# Editing a helical minibinder against a competence protein F homolog

The binder covers a mostly helical surface on the phosphoribosyltransferase domain of a bacterial competence protein F homolog. Two target helices present hydrophobic side chains bordered by acidic ones, while the loop between them and the target's N-terminus flank the site. The binder has 63 residues and lays two helices across this surface.

Target sequence: MTDFHFNNDDTIKKVLRGRAKIEHATALFRFEKKGPVQQLIHGLKYKGYEHIGELLGDWLGGELAELKTYQNIDMVIPVPMHPKKLKKRGYNQVTKFGQQIAEVLNVAYVDDVLIKITNTTSQTTKKRVARWSNSNELFALRNISKIENKHILLVDDIITTGATLEACCLVLNQAKHLKISIATMAIA

Starting binder: MDEVKKAFEERLEEFRKAFRDSREYMAETGISRKDFKELLLRLLVRVLRYADRLEEEIKRKKR

This is the structural model for those sequences.
């Protein structure tokens, strides 16, 4: 278990090492080998137990709703899944987690702004995005006016190196006056 | 497989109710937030293992 959001702990912000400006960052659990959190995440990812995401979102969302620190969130935005992975798995493991947090906080869940770029993009675009981040993952923005001057909660399942979240934040920071907070199911 | 998912969802709803009632429960019992959350995590894993056992039983019946 983590209490990062209760203690204003900077552990997750340190994983990003100042490469992205983050207001607040938290995780519900600490991921440990062969621990109960590994079993939950495995069931969510590979067993089709999508309602695990909903329960974890209710759990974390309820805790965030008690805190002034998170009361100025305007919307929840998920880290997007690659379309090929979505087709293979049949669902994005983050969707129910993000939707439930948005419901508990009484804010919008917005999944049409931050998107994952497919391999059909040009080689020039791929090279530019790769130079901007430590990740080989490519992201783009749509509907950027929806997030300008807003405070978003960016959600994902597991943070390890922070490379995926860094790539998302660098792309998101193209929006004017955007504030970004982060919430994940677990930190490894 | 619909039976496994339904049983799993029913047990999950029991846990969601516990979270909605958690402030009252912690105040009544004196249990810490940390200890309560650890208990719920362990119980949630048991529900997951129960779903796994049901899935295995259903596959065995189809043989």
């Amino acid at each position: 278990m983590t209490d990062f959001h209760f203690n204003n702990d900077d552990t997750i912000k340190k994983v990003l090492r100042g490469r992205a400006k983050i207001e607040h960052a938290t995780a519900l659990f600490r991921f440990e080998k062969k621990g109960p959190v590994q079993q939950l995440i495995h069931g969510l990812k590979y067993k089709g137990y999508e309602h695990i995401g909903e329960l974890l979102g209710d759990w974390l969302g309820g805790e965030l709703a008690e805190l002034k620190t998170y009361q100025n969130i305007d919307m929840v935005i998920p880290v997007p899944m690659h379309p090929k992975k979505l087709k293979k798995r049949g669902y994005n493991q983050v969707t129910k987690f993000g939707q439930q947090i948005a419901e508990v906080l009484n804010v919008a869940y917005v999944d049409d702004v931050l998107i994952k770029i497919t391999n059909t993009t040009s080689q020039t675009t791929k090279k530019r995005v790769a130079r901007w981040s430590n990740s080989n993952e490519l992201f783009a923005l749509r509907n950027i006016s929806k997030i300008e001057n807003k405070h978003i909660l960016l959600v994902d399942d597991i943070i390890t190196t922070g490379a995926t979240l860094e790539a998302c934040c660098l792309v998101l920071n193209q929006a004017k006056h955007l504030k970004i907070s982060i919430a994940t199911m677990a930190i490894a | 497989m619909d039976e496994v998912k339904k049983a799993f969802e029913e047990r999950l709803e029991e846990f969601r109710k516990a979270f909605r009632d958690s402030r009252e429960y912690m105040a009544e019992t004196g249990i810490s937030r940390k200890d309560f959350k650890e208990l719920l995590l362990r119980l949630l894993v048991r529900v997951l293992r129960y779903a796994d056992r049901l899935e295995e039983e259903i596959k065995r019946k189809k043989r």

All structures and binding effects described here are computational predictions, with no experimental measurement behind them. Each step edits the binder and compares the result with the best design so far.

## Step 1: F19→L

If the binder is given F19→L, it will likely bind about as well as before. In the binder's first helix, F19 rests against target L55 and W59, whereas the smaller leucine reaches only W59. The full aromatic ring therefore seems dispensable here. The edit is not kept.

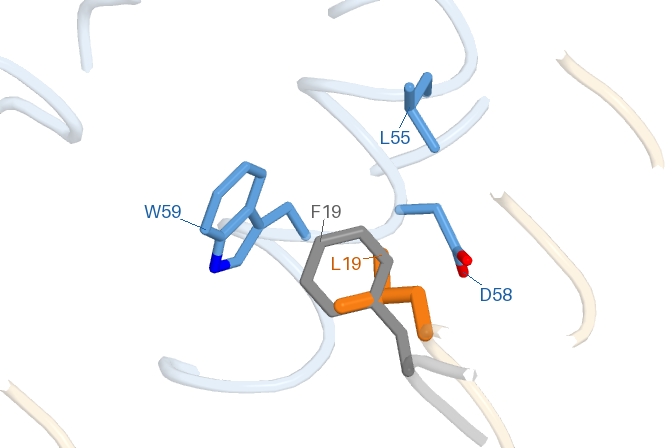
F19→L beside target L55, D58 and W59, with the old side chain gray, the new one orange and target residues blue, as in all close-ups. In every panel, a dashed line is a polar contact in that particular model; a bond that most other predictions lack is treated as absent in the text.

## Step 2: L41→N and E55→G

The pair L41→N and E55→G is predicted to hurt binding. Both positions lie in the binder's second helix, where L41 fits against target F29, P36 and L40, and E55 forms a salt bridge with target K47. The variant cannot be placed reliably, so its contacts are unknown. Asparagine is a polar substitute in a hydrophobic patch, and glycine tends to loosen helices, so either could be responsible. Both are dropped.

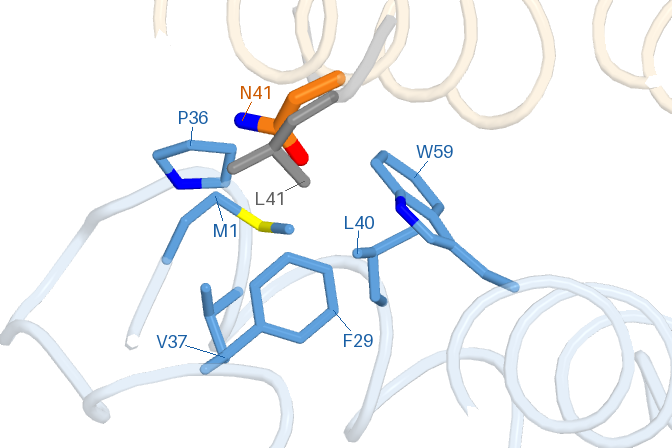
L41→N with target M1, F29, P36, V37, L40 and W59.

## Step 3: V45→R

The V45→R variant probably binds the target less well. Binder V45, one turn beyond L41, touches target P36 and L40. No dependable binding geometry emerges for the arginine variant, but a charged group is plausibly a poor match for these nonpolar partners. Valine stays.

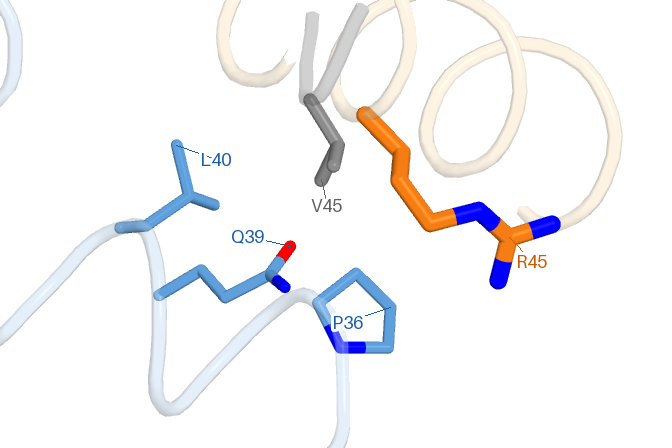
V45→R with target P36, Q39 and L40.

## Step 4: E55→Q

For E55→Q, the predicted call is little or no difference. Glutamine keeps the shape of binder E55 but lacks the charge needed for its salt bridge to target K47. The bridge may thus be worth little, although the variant's placement is too uncertain for a firm conclusion. The starting binder remains the best design so far.

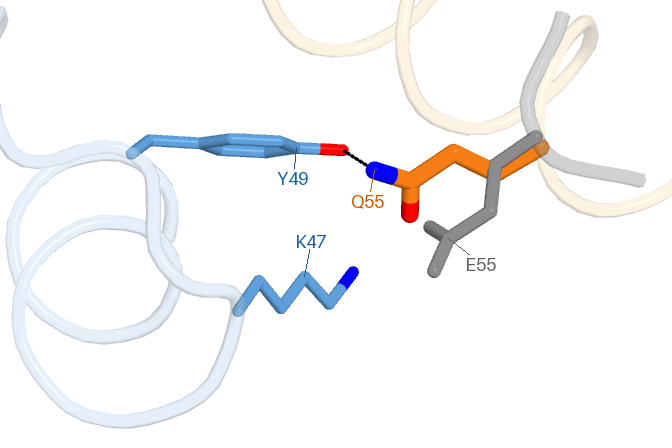
E55→Q with target K47 and Y49.

## Step 5: L12→T

L12→T yields a binder that is predicted to grip the target far more firmly. Binder L12, in the first helix, contacts target H51 and L55, and threonine retains only L55. Elsewhere, binder F8 now meets target H51, and binder K5 reaches target G48 and Y49. The shorter side chain may let this end of the helix settle more comfortably against the target. T12 is carried forward.

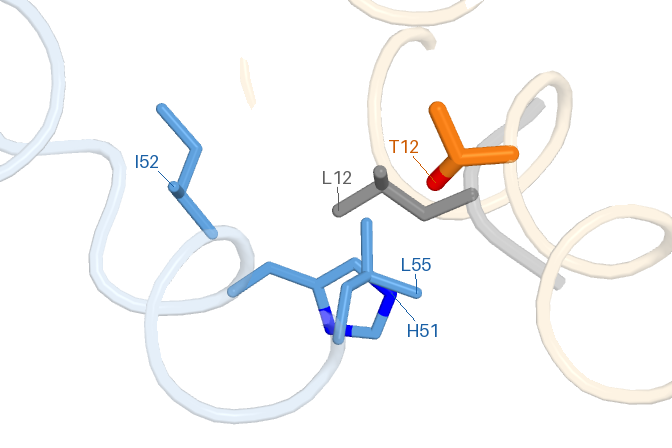
L12→T with target H51, I52 and L55.

## Step 6: R23→M

According to the calculations, R23→M appears to compromise binding severely. In the best design so far, R23 of the first helix lies against target E66 and forms a salt bridge with it. Methionine is also long, but cannot pair with a carboxylate. Losing that pairing is a plausible cause, though the variant has no trustworthy placement to confirm it. Arginine is retained.

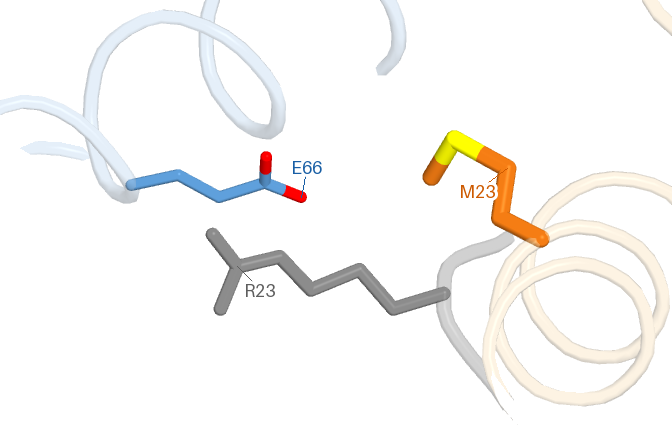
R23→M with target E66, the variant laid onto the earlier design's pose.

## Step 7: A51→Y

With A51→Y, the binder will likely bind the target better. Alanine, toward the end of the binder's second helix, simply touches Y49 in the target's loop. Tyrosine keeps that contact and adds a hydrogen bond to Y49 through its own backbone. Binder D52 gains a backbone hydrogen bond to the same residue, and binder E56 pairs with target K47. The larger side chain seems to seat this helix more closely along the loop, and Y51 is carried forward.

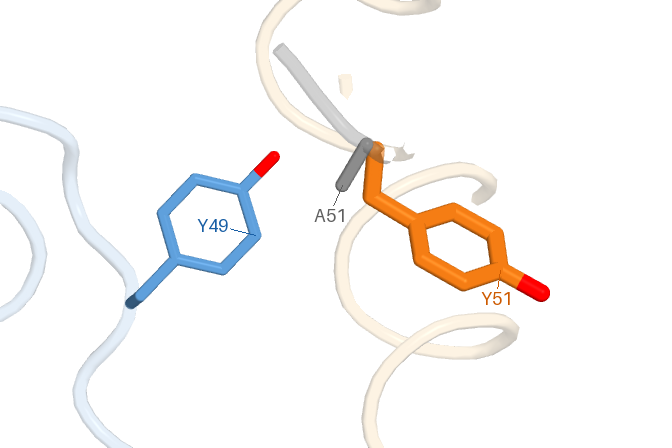
A51→Y with target Y49.

## Step 8: Y51→M

Y51→M is predicted to hurt binding badly. Methionine still touches target Y49, but the backbone hydrogen bond from this position disappears. Binder K5 also loses its hold on target K47, G48 and Y49, despite gains for binder L48 at target Q39 and binder D52 at target Y49. In this design, the flexible side chain may support the arrangement around the loop less well than the ring does. Tyrosine stays.

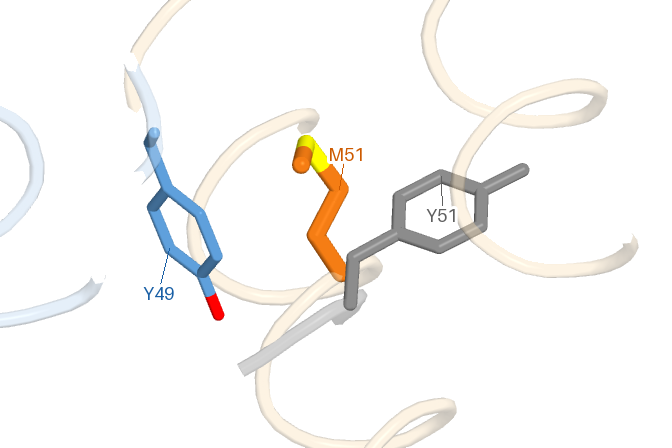
Y51→M with target Y49.

## Step 9: F19→V and V45→M

The variant carrying F19→V and V45→M probably binds the target better. Binder V19 keeps target W59 and gives up target L55, while binder M45 meets the same target residues as the valine it replaces: P36, Q39 and L40. Nearby, binder F15 gains target L55 and W59, and binder L44 gains W59.

A smaller residue at 19 may make room for these neighbors, and methionine may fill its patch more fully, but neither edit is tested alone. The K5 contacts with the target loop vanish here too, so their loss is unlikely to explain step 8 by itself. Both edits are carried forward.

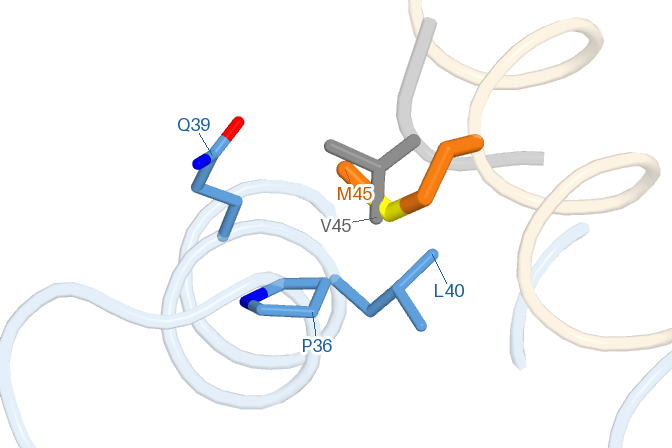
V45→M with target P36, Q39 and L40.

## Step 10: F15→Y

For F15→Y, the computed verdict is much weaker binding. F15, in the binder's first helix, spans target L55 and W59, but tyrosine keeps only L55. Binder Y51 also slips away from target H51 and I52, and binder D52 loses nonpolar contact with target Y49. A new salt bridge from binder R33 to target E63 does not make up the difference. The added hydroxyl probably fits poorly in this hydrophobic spot, and the edit is discarded.

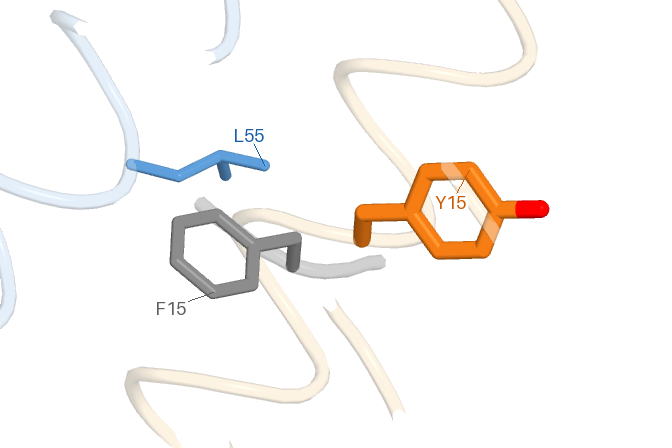
F15→Y with target L55, the old binder laid onto the new pose.

## Step 11: F15→Y and K37→R

Combining F15→Y with K37→R yields a binder expected to grip far less firmly. Binder Y15 loses target W59 and only grazes target L55, and binder Y51 again leaves target H51 and I52. In the second helix, R37 reproduces the lysine's contacts with the target: it lies against M1 and W59, hydrogen-bonds to the T2 backbone, and forms salt bridges with D3 and E63. Because F15→Y alone causes a large predicted loss, it is the likely culprit. Neither edit is kept.

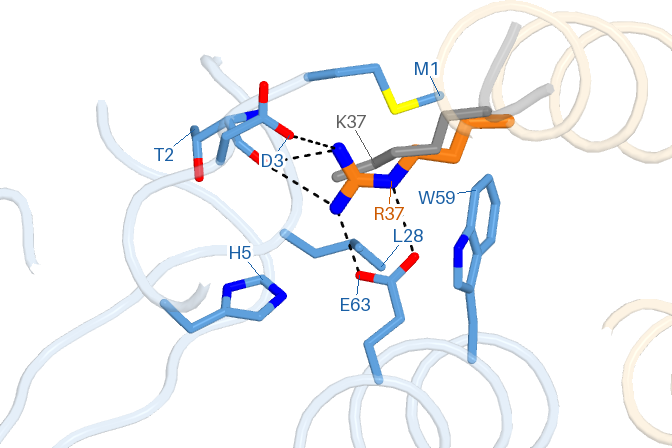
K37→R with target M1, T2, D3, H5, L28, W59 and E63.

## Step 12: R33→Y

In the model, R33→Y appears to weaken binding. R33, early in the binder's second helix, leans on target F6. Tyrosine preserves this and adds contact with target E63, including a hydrogen bond. However, binder K37 loses its salt bridge to target D3, and binder E38 parts from target M1. The ring may disturb the fit at the target's N-terminus, and it removes a positive charge from an acidic neighborhood. R33 is retained.

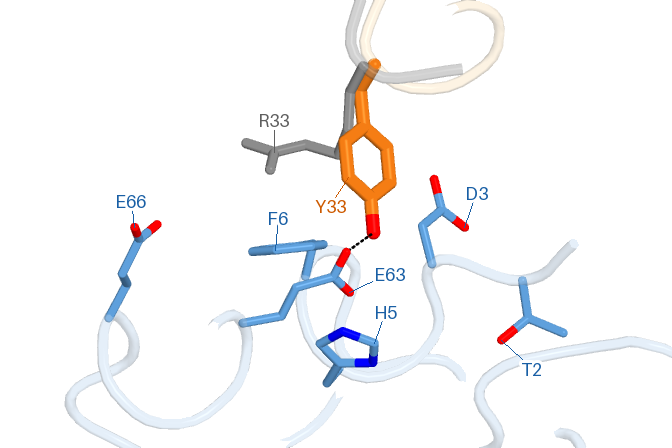
R33→Y with target T2, D3, H5, F6, E63 and E66.

## Step 13: Y51→M

If the binder, now carrying V19 and M45, is given Y51→M, it will likely bind no differently. Here both side chains contact target Y49, H51 and I52. Tyrosine's hydrogen bonds to the backbone of target E50 and H51 give way to one between the methionine's backbone and target Y49. Methionine has neither that bond nor the wider contact in step 8, which may explain why the cost of this edit depends on the surrounding design. Tyrosine remains in place.

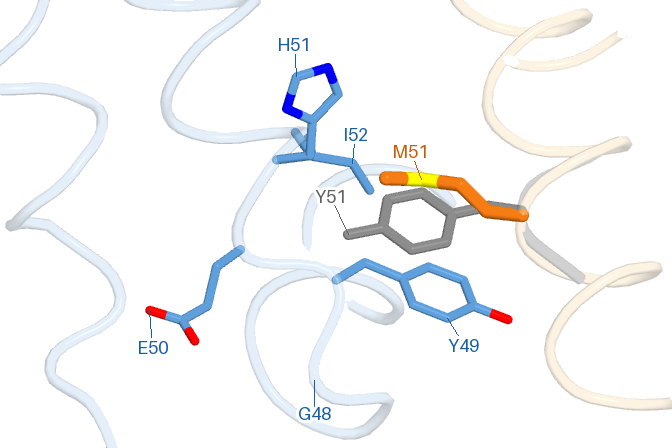
Y51→M with target G48, Y49, E50, H51 and I52.

## Step 14: R16→K and V47→I

Together, R16→K and V47→I are predicted to hurt binding. R16, in the binder's first helix, rests on target L55 and forms salt bridges with target E54 and D58; lysine keeps L55 and E54 but loses D58. In the second helix, I47 turns a glancing contact with target L55 into a fuller one, while binder T12 loses L55. Either lysine's narrower charged group or crowding by isoleucine could account for the result. Both edits are dropped.

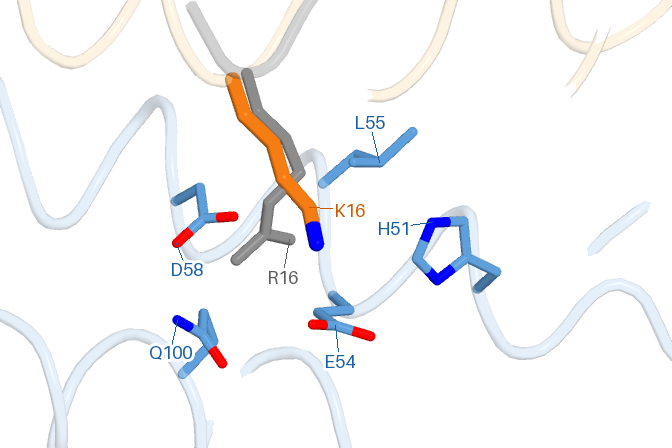
R16→K with target H51, E54, L55, D58 and Q100.

## Step 15: F15→S and D52→E

The variant with F15→S and D52→E probably binds far worse. Binder S15 touches target L55 but not W59, as with tyrosine at this position. Binder D52, in the second helix, forms a salt bridge with target K47 and both touches and hydrogen-bonds to target Y49, whereas the longer glutamate merely brushes Y49. Binder R16 also loses its bridge to target E54. Each edit removes contacts, so their shares of the loss cannot be separated, and neither is kept.

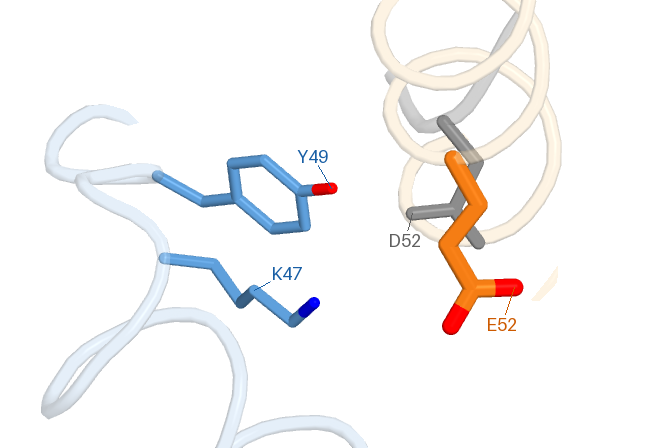
D52→E with target K47 and Y49.

## Step 16: K37→R and Y51→M

For K37→R with Y51→M, the predicted call is roughly no change. Binder R37 again preserves the lysine's contacts, including salt bridges to target D3 and E63, and binder M51 behaves as in step 13. Since Y51→M alone is about neutral in this design, arginine seems an acceptable substitute at 37. The best design so far stands.

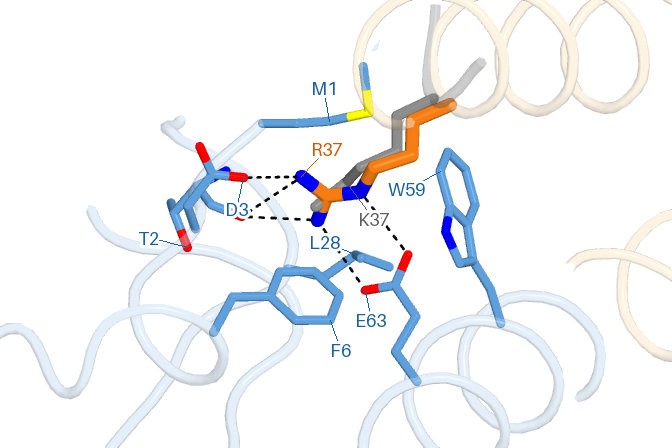
K37→R with target M1, T2, D3, F6, L28, W59 and E63.

## Resulting design

The best design overall is that of step 9, carrying L12→T, F19→V, V45→M and A51→Y. It is predicted to bind far better than the starting binder, and its interface is modelled with confidence.

Final binder: MDEVKKAFEERTEEFRKAVRDSREYMAETGISRKDFKELLLRLLMRVLRYYDRLEEEIKRKKR

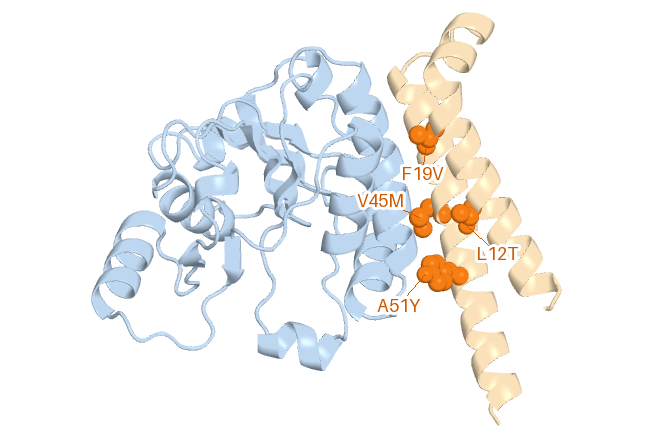
The whole final complex, with the target pale blue, the binder pale orange and side chains that differ from the start as orange spheres.

## What this target wants from a binder

The predictions favor a hydrophobic center over target L40, L55 and W59, supplied by binder F15, L41, L44, M45 and L48. Phenylalanine is preferred at 15, where every variant with tyrosine or serine loses target W59 and fares much worse. Larger is not always better: threonine outperforms leucine at 12, and valine at 19 works well alongside methionine at 45.

Along the acidic rim, the predictions favor positive side chains: binder R16 facing target E54 and D58, R23 facing E66, lysine or arginine at 37 facing D3 and E63, and R33 nearby against target F6. At the target's K47–Y49 loop, they favor a large residue at binder position 51, with tyrosine more dependable than methionine, beside binder D52.

The edits to avoid are polar groups at 15, arginine at 45, and the uncharged replacements R23→M and R33→Y. L41→N, E55→G, R16→K, V47→I and D52→E also warrant caution, although each is seen only in combination with another edit.